The starting design was a nanobody set against a Pseudomonadota protein containing a regulator of ribonuclease activity B domain, where it covered a helix, several strands and the neighbouring loops. Every structure and outcome here was computed from models of the pair, and none was measured.

Target: MIIDEKSTSDVLKQYQELGFDLTKPMIIEFFIGGSQKNLQSIESQLISYRQDFQISIEQDEFGEMWTCYCSVNIVPSLENILAIETTLFGIAQKNDCNYEGFGSYGN

Starting nanobody: QLQLVESGGGLVQAGGSLRLSCTASGSTPAMGWFRQGPGKEREFVASITLRTGSTYYVDSVKGRFTISRDNAKNTLYLQMNSLKSEDTAVYYCAAWYFEGGEVDVHWGKGTRVTVSS

Structure prediction before any mutation:
């Protein structure tokens, strides 16, 4: 996945059109895929980057894929989201992991 | 082709209760309820996640509304208590997930809730 400003802006617009209020803090969840070992190896770096991350590393139902979920309560401005995406992409790339995007479930 | 079918809307007196249901033909990481009141834009009401069961609520309904889910029946519920006239709206069930730089959203047809004084 490649980080670009238009793609991130389009996702945020879709959330606004759904009916979320993007002027208030929202729980935003960022996804990083990889092996269990590689994801565990970056966990301390992720916490160092943002102490307010809630981190969970989970295996899928079939036992084949692992995902690191990084959740934060933040006002989801384009600037705030792009800064986090760019940092997570860099950490993932350096550690044989894949940054997979972000989403939200609500305020 | 995810399908969502709502039911349970109706006319209710202020202070009353109503339970909305939404039956889905499948599941997604996020399901929830949105509403659109007269002359207003659609707004988020409540959501529940498949992965953790975590729930989220807009401030105006906290303590009064409860979202829940019956996984065996693939059915989402919204229990609405202590209803107020400002809760009058068409309530929509929605399911969404994230893929490749885009949010994929599925909507029900909506069910009307009218709260009378």
């Amino acid at each position: 996945m490649i980080i670009d400003e238009k793609s991130t802006s389009d996702v945020l617009k879709q959330y606004q059109e759904l009916g979320f209020d993007l002027t208030k803090p929202m729980i935003i969840e960022f996804f990083i895929g990889g092996s269990q070992k590689n994801l565990q190896s970056i966990e301390s770096q992720l916490i160092s980057y943002r102490q307010d991350f809630q981190i969970s590393i989970e295996q899928d139902e079939f036992g084949e894929m692992w995902t690191c979920y990084c959740s934060v309560n933040i006002v989801p401005s384009l600037e705030n989201i792009l800064a986090i995406e760019t940092t997570l992409f860099g950490i993932a790339q350096k550690n044989d992991c894949n940054y997979e995007g972000f989403g939200s479930y609500g305020n | 082709q995810l399908q969502l079918v709502e039911s349970g809307g109706g006319l209710v007196q202020a202070g009353g209760s109503l339970r909305l249901s939404c039956t889905a033909s499948g599941s997604t990481p996020a399901m929830g309820w949105f509403r659109q009141g007269p002359g207003k834009e659609r707004e988020f009401v409540a959501s529940i996640t498949l992965r953790t069961g975590s729930t989220y609520y807009v401030d105006s309904v906290k303590g009064r509304f409860t979202i829940s889910r019956d996984n065996a029946k693939n059915t989402l519920y919204l229990q609405m208590n202590s209803l107020k006239s400002e809760d009058t709206a068409v309530y929509y069930c929605a399911a969404w997930y994230f893929e490749g730089g885009e949010v994929d959203v599925h909507w029900g047809k909506g069910t009307r809730v009218t709260v009378s004084s």

Residues are numbered sequentially along each chain, without an antibody scheme. The binder's Ala30, Thr49, Tyr56, Trp96 and Phe98 gathered around the target's loop residue Tyr105, whose backbone formed a hydrogen bond with binder Ser47. On the strands, binder Arg51 made salt bridges with target Glu29 and Glu58. Along the helix, binder Val103 met target Gln14 and Tyr15, while the binder's Phe34, Val105 and Trp107 rested against target Leu18. Each variant was built from the best design so far, the incumbent, and compared with it.

## Variant 1: A30Y, F98T and E102S

Together, A30Y, F98T and E102S were predicted to improve binding. Where the binder's alanine had touched only target Tyr105, Tyr30 also reached Glu29, Gly103 and Ser104, hydrogen bonding to Glu29 and the Ser104 backbone. Binder Thr98 gave up the phenylalanine's contacts with target Phe31 and Gly103 through Tyr105, instead touching Val11 and hydrogen bonding to Tyr15 and the Phe102 backbone. Binder position 102 stayed peripheral.

The new polar contacts may have outweighed losses elsewhere, including a backbone hydrogen bond between binder Phe44 and target Gly19, but no single edit could be credited. All three were carried forward in the new incumbent.

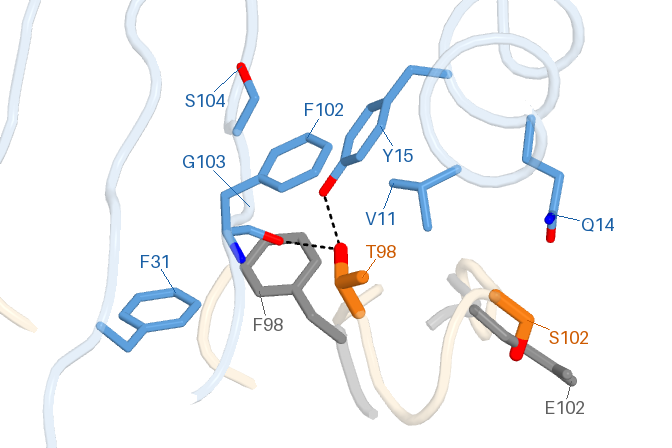
F98T and E102S, with old side chains in gray, new ones in orange, and target residues including Val11, Gln14, Tyr15 and Phe102 in blue. Only one of the repeated predictions is pictured each time, with dashes for its possible hydrogen bonds; the description keeps to bonds found in a majority of the models.

## Variant 2: S27H, S54L and W96L

The variant with S27H, S54L and W96L was expected to be a far weaker binder and was set aside. In the incumbent, binder Ser27 had no steady contact, Ser54 touched target Tyr105, and binder Trp96 lay among target Tyr15, Leu18, Phe20 and Tyr105. Losing that large ring was a plausible cause, though the variant could not be placed reliably enough to inspect.

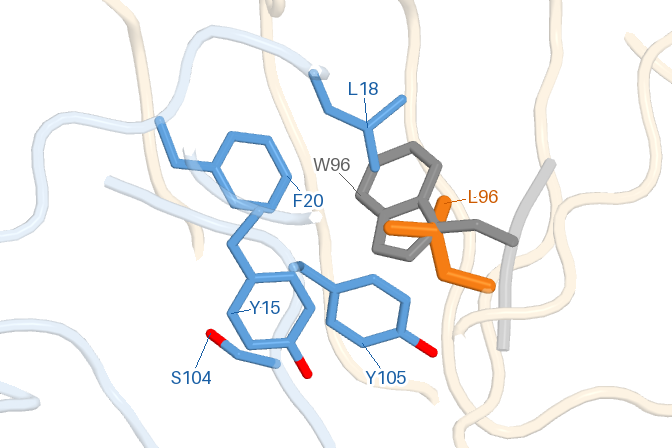
W96L with target Tyr15, Leu18, Phe20, Ser104 and Tyr105.

## Variant 3: W96F

On its own, W96F was predicted to impair binding severely. Phenylalanine kept an aromatic ring at this binder position, but it is smaller than tryptophan and lacks the ring NH that probably supplied the hydrogen bond to the target's Ser104 backbone. No dependable pose emerged, so the new contacts were unknown, but aromatic character alone appeared insufficient.

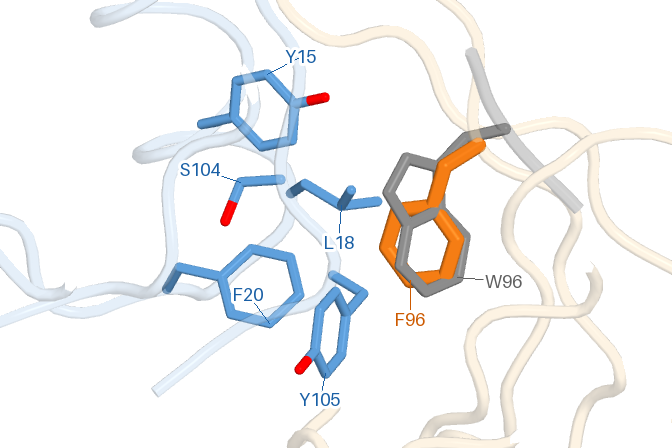
W96F laid onto the incumbent's pose, with target Tyr15, Leu18, Phe20, Ser104 and Tyr105.

## Variant 4: S102E

S102E was expected to leave affinity about the same. Serine and glutamate at this binder position both only grazed target Val11 and Gln14, and the incumbent kept its serine. Because this edit undid part of variant 1, it suggested that the earlier gain had come from A30Y, F98T or both.

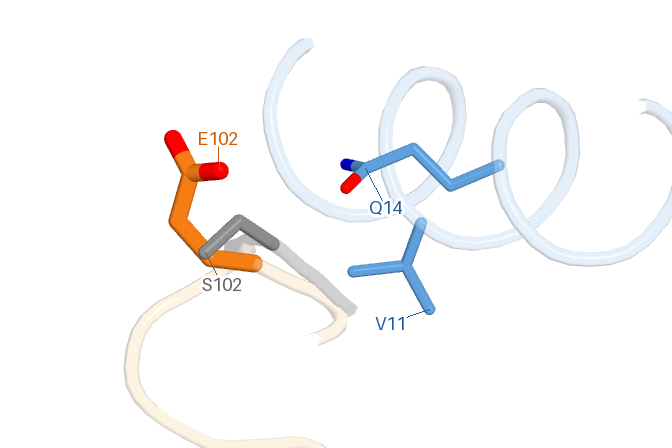
S102E beside target Val11 and Gln14.

## Variant 5: Y30H, R51Y and W96L

Combining Y30H, R51Y and W96L was expected to reduce affinity sharply. The edits shortened the binder side chain that reached target Glu29 from position 30, removed the positive charge facing target Glu29 and Glu58, and replaced the central tryptophan. Any of these could have hurt, and the modelled complex was too uncertain to distinguish among them.

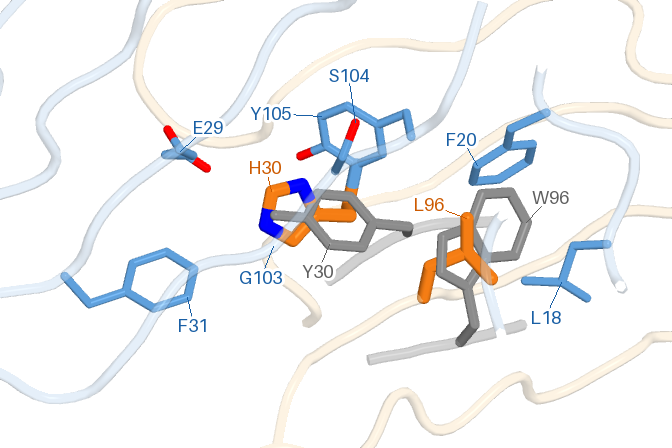
Y30H and W96L among target residues including Leu18, Phe20, Glu29 and Tyr105.

## Variant 6: V103Y

With V103Y, the nanobody was expected to be a much weaker binder. Its Val103 had fitted against Val11, Gln14 and Tyr15 on the target helix, with a hydrogen bond from its own backbone to Gln14. Tyrosine lost that bond and the Val11 contact. The pose also shifted, and binder Trp96 parted from target Tyr15, suggesting that the larger side chain could not fit without disturbing its neighbours.

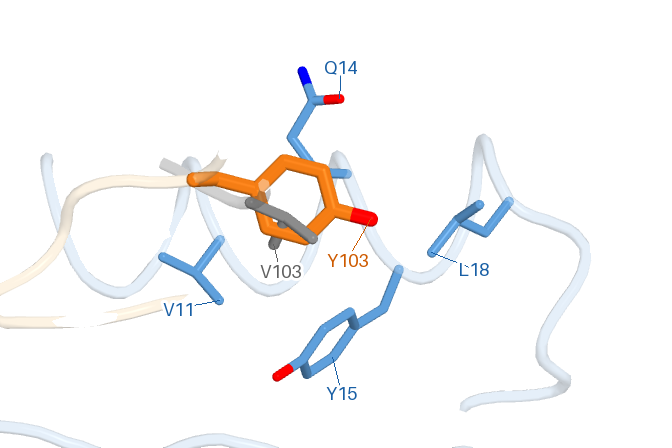
V103Y with target Val11, Gln14, Tyr15 and Leu18.

## Variant 7: Y30L, W96I and V103L

Y30L, W96I and V103L were jointly predicted to impair binding greatly. Aliphatic side chains replaced binder rings that had pressed against target Tyr105 and hydrogen bonded to the Ser104 backbone, while the valine facing the helix grew longer. The loss of those rings was a reasonable suspect, but there was no trustworthy pose to confirm it.

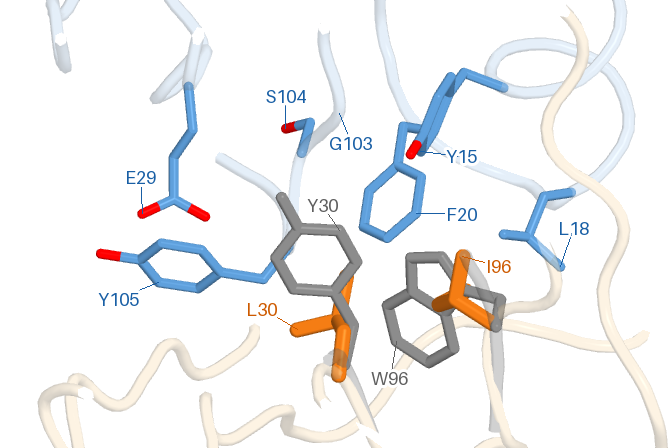
Y30L and W96I laid onto the incumbent's pose, with target residues including Tyr15, Glu29, Ser104 and Tyr105.

## Variant 8: Y30F, T98V and V105L

The edits Y30F, T98V and V105L were expected to reduce affinity by a wide margin. Binder Phe30 still lay against target Gly103 through Tyr105, but without the hydrogen bonds to Glu29 and the Ser104 backbone. Binder Val98 touched target Val11 and Tyr15, yet lost the hydrogen bonds to Tyr15 and the Phe102 backbone. Binder Leu105 kept its contact with target Leu18, although binder Trp96 lost its own.

Y30F and T98V each removed a hydroxyl while roughly preserving shape, so the missing hydrogen bonds offered a likely explanation, though the three edits were not separated here.

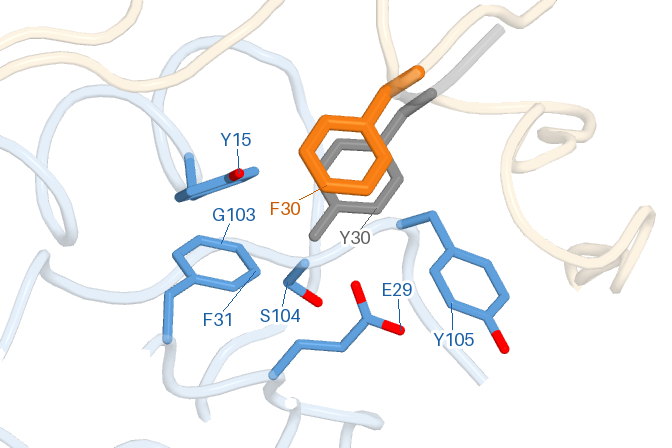
Y30F with target residues including Glu29, Gly103, Ser104 and Tyr105.

## Variant 9: S47E

S47E was predicted to impair binding. The binder's small serine had hydrogen bonded to the backbone of target Tyr105, whereas glutamate only brushed target Phe20 and Ile27. The nanobody shifted, gaining hydrogen bonds to the backbone of target Leu18 and Gly19 while its Thr49 and Ser54 lost touch with target Tyr105. A long, charged side chain seemed poorly suited to holding that loop close.

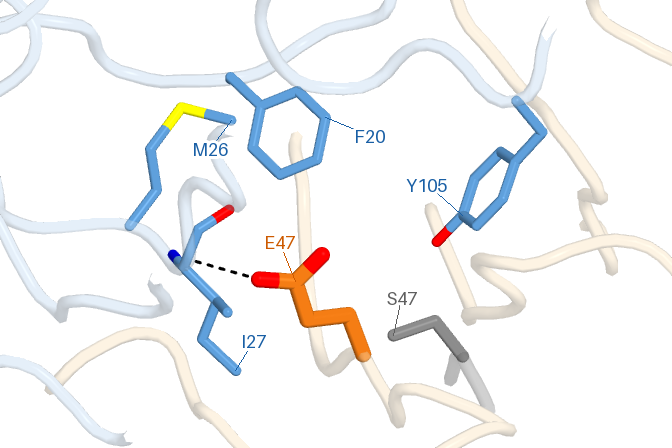
S47E with target Phe20, Met26, Ile27 and Tyr105.

## Variant 10: Y56H

Y56H was predicted to make little difference to binding. Binder Tyr56 had rested on target Gly106 and Asn107, while histidine touched Tyr105 and Asn107 and hydrogen bonded to the latter's backbone. The exchange of contacts appeared roughly even, and the incumbent kept tyrosine.

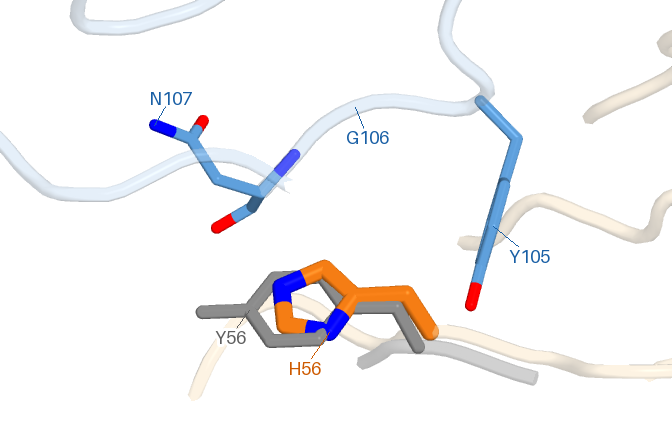
Y56H beside target Tyr105, Gly106 and Asn107.

## Variant 11: T49N

T49N was expected to enhance affinity. Binder Asn49 retained the threonine's contact with target Tyr105 and added a hydrogen bond to target Glu29. Asparagine's amide extends farther than threonine's hydroxyl, which probably let it donate to the carboxylate without leaving the tyrosine. This variant became the incumbent, carrying T49N forward alongside A30Y, F98T and E102S.

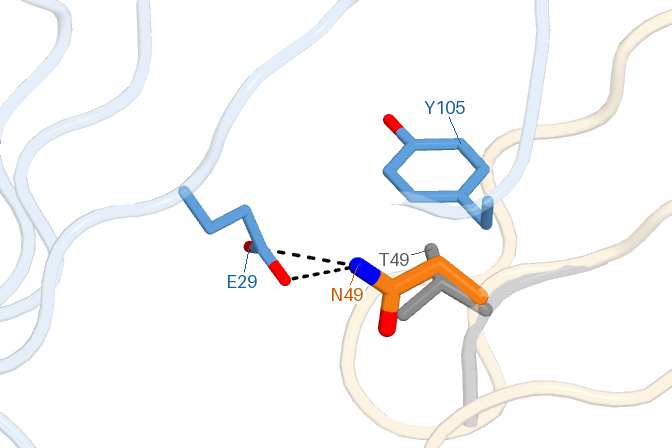
T49N with target Glu29 and Tyr105.

## Variant 12: Y30F

With Y30F alone, the nanobody was expected to be a weaker binder. The ring still lay against target Gly103, Ser104 and Tyr105, but its contact and hydrogen bond with Glu29 disappeared, pointing to a real contribution from the tyrosine hydroxyl. The penalty was smaller than in variant 8, hinting that T98V or V105L had added to that loss, although the incumbents differed.

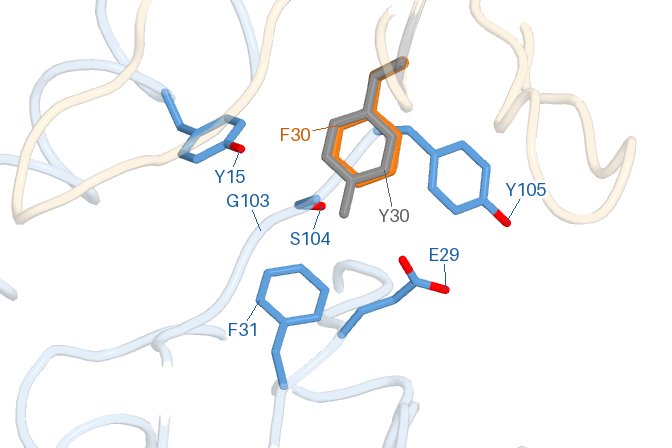
Y30F among target Tyr15, Glu29, Phe31, Gly103, Ser104 and Tyr105.

## Variant 13: W96T

W96T was predicted to impair binding drastically, and the model gave no reliable placement. A small, polar threonine presumably could not span the space between the target's helix and Tyr105 as binder Trp96 had. The result agreed with every earlier replacement of this tryptophan.

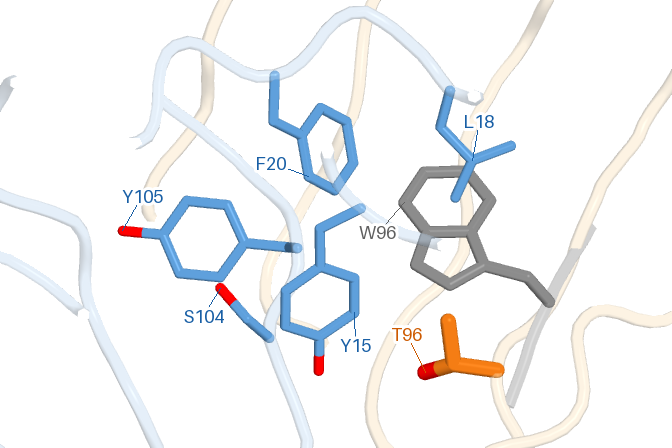
W96T with target Tyr15, Leu18, Phe20, Ser104 and Tyr105.

## Variant 14: N49F, R51F and S54N

Introducing N49F, R51F and S54N was expected to reduce affinity steeply. Binder Phe49 touched target Glu29, Tyr69 and Tyr105 but could not hydrogen bond to the glutamate. Binder Phe51 kept contact with target Tyr69 while losing the salt bridges to Glu29 and Glu58, and binder Asn54 stayed against target Tyr105. Putting nonpolar rings where the acidic patch had polar partners probably accounted for much of the loss.

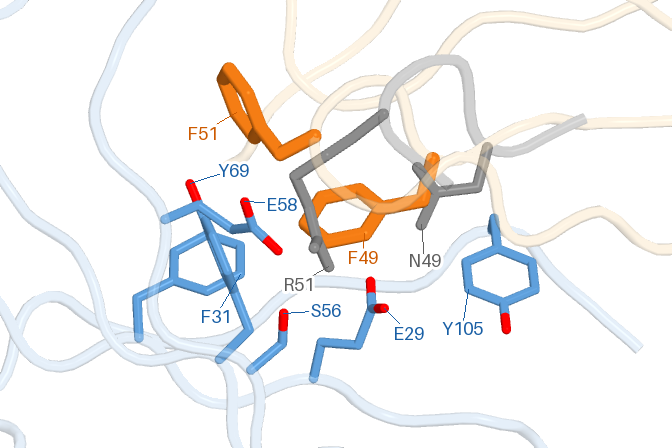
R51F and N49F with target residues including Glu29, Glu58, Tyr69 and Tyr105.

## Variant 15: S102L

After S102L, predicted binding was essentially unchanged. Like serine and glutamate before it, leucine at this binder position only skimmed target Val11 and Gln14. There was apparently too little contact for its chemistry to matter, and the edit was not kept.

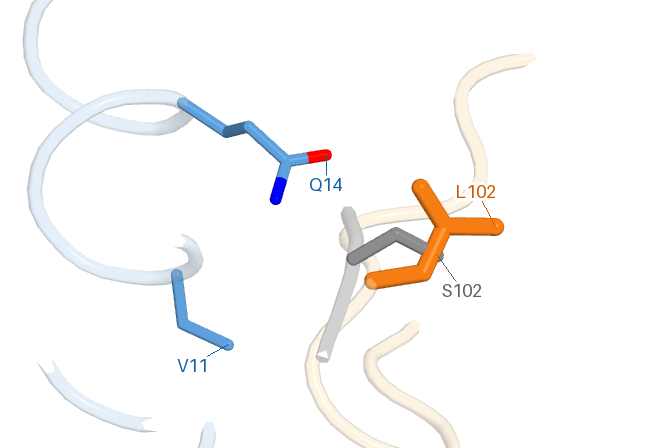
S102L beside target Val11 and Gln14.

## Variant 16: Y30L

The Y30L variant was expected to be a far weaker binder. Leucine touched only target Tyr105, giving up Glu29, Gly103 and Ser104, and binder Asn49 also lost its hydrogen bond to target Glu29. New hydrogen bonds from binder Arg42 to the backbone of target Glu17 and Leu18 evidently did not compensate. Set beside the milder loss from Y30F, this suggested that the ring mattered as well as the hydroxyl.

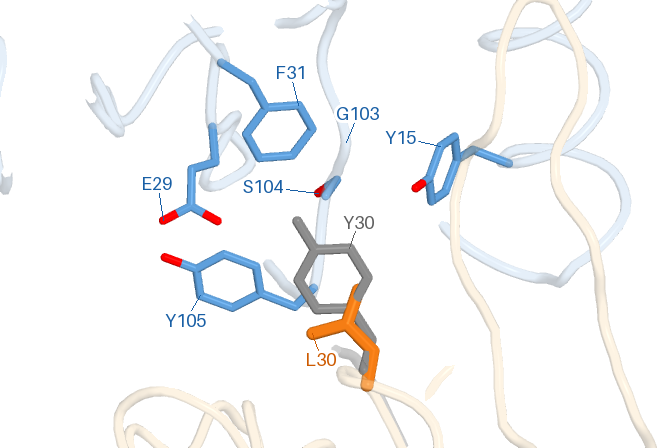
Y30L with target residues including Glu29, Gly103, Ser104 and Tyr105.

## Variant 17: N49D, R51S and S54T

As a group, N49D, R51S and S54T were predicted to impair binding heavily. Binder Asp49 put a negative charge near target Glu29, where asparagine had offered a hydrogen bond. Binder Ser51 hydrogen bonded to target Tyr69 but lost the arginine's salt bridges, while binder Thr54 remained on target Tyr105. Added repulsion and lost attraction were both plausible causes, and their shares could not be separated.

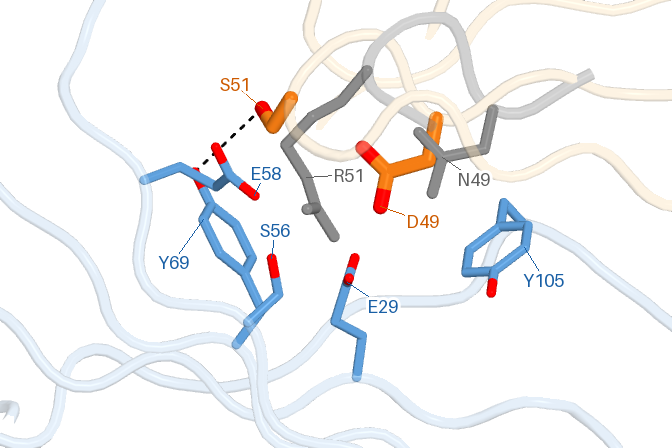
R51S and N49D with target Glu29, Ser56, Glu58, Tyr69 and Tyr105.

## Variant 18: S54D

S54D was expected to have no appreciable effect on affinity. Aspartate touched target Tyr105 just as the binder's serine had. Unlike binder Asp49, it showed no close approach to target Glu29, which may be why the charge was tolerated. The incumbent stayed in place.

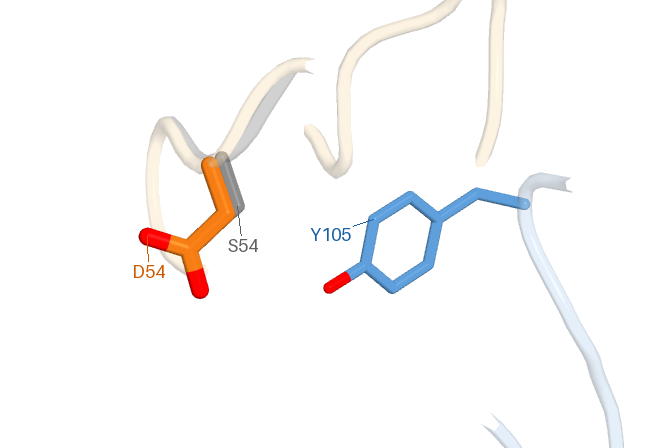
S54D beside target Tyr105.

## What the predictions favored

The best design overall was variant 11, carrying A30Y, T49N, F98T and E102S. It was expected to be a much stronger binder than the start, and its interface was modelled with confidence.

Final nanobody: QLQLVESGGGLVQAGGSLRLSCTASGSTPYMGWFRQGPGKEREFVASINLRTGSTYYVDSVKGRFTISRDNAKNTLYLQMNSLKSEDTAVYYCAAWYTEGGSVDVHWGKGTRVTVSS

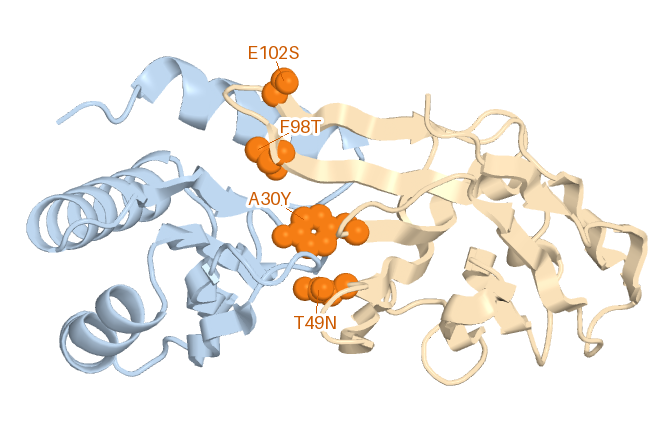
The whole final complex, with the target in pale blue, the binder in pale orange and the side chains that differ from the start as orange spheres.

The predictions favored a binder with tryptophan at position 96, bridging the target's helix and its Tyr105 loop, and tyrosine at 30, laying a ring on that loop and offering a hydroxyl to target Glu29. The target's acidic Glu29 and Glu58 were best served by a neutral hydrogen bond donor, asparagine, at binder position 49 and a positive arginine at 51. Compact side chains suited the other close contacts: serine at binder position 47, valine at 103 and, on less direct evidence, threonine at 98. The binder's Phe34, Phe44, Val105 and Trp107 covered target Leu18 and Phe20, though none was tested alone.

Binder positions 54, 56 and 102 tolerated the single edits tried there. The models argued against replacing the binder's Trp96, even with phenylalanine, removing the ring or hydroxyl from its Tyr30, putting a bulky ring at 103 or a long acid at 47, and facing the target's glutamates with nonpolar rings or another negative charge.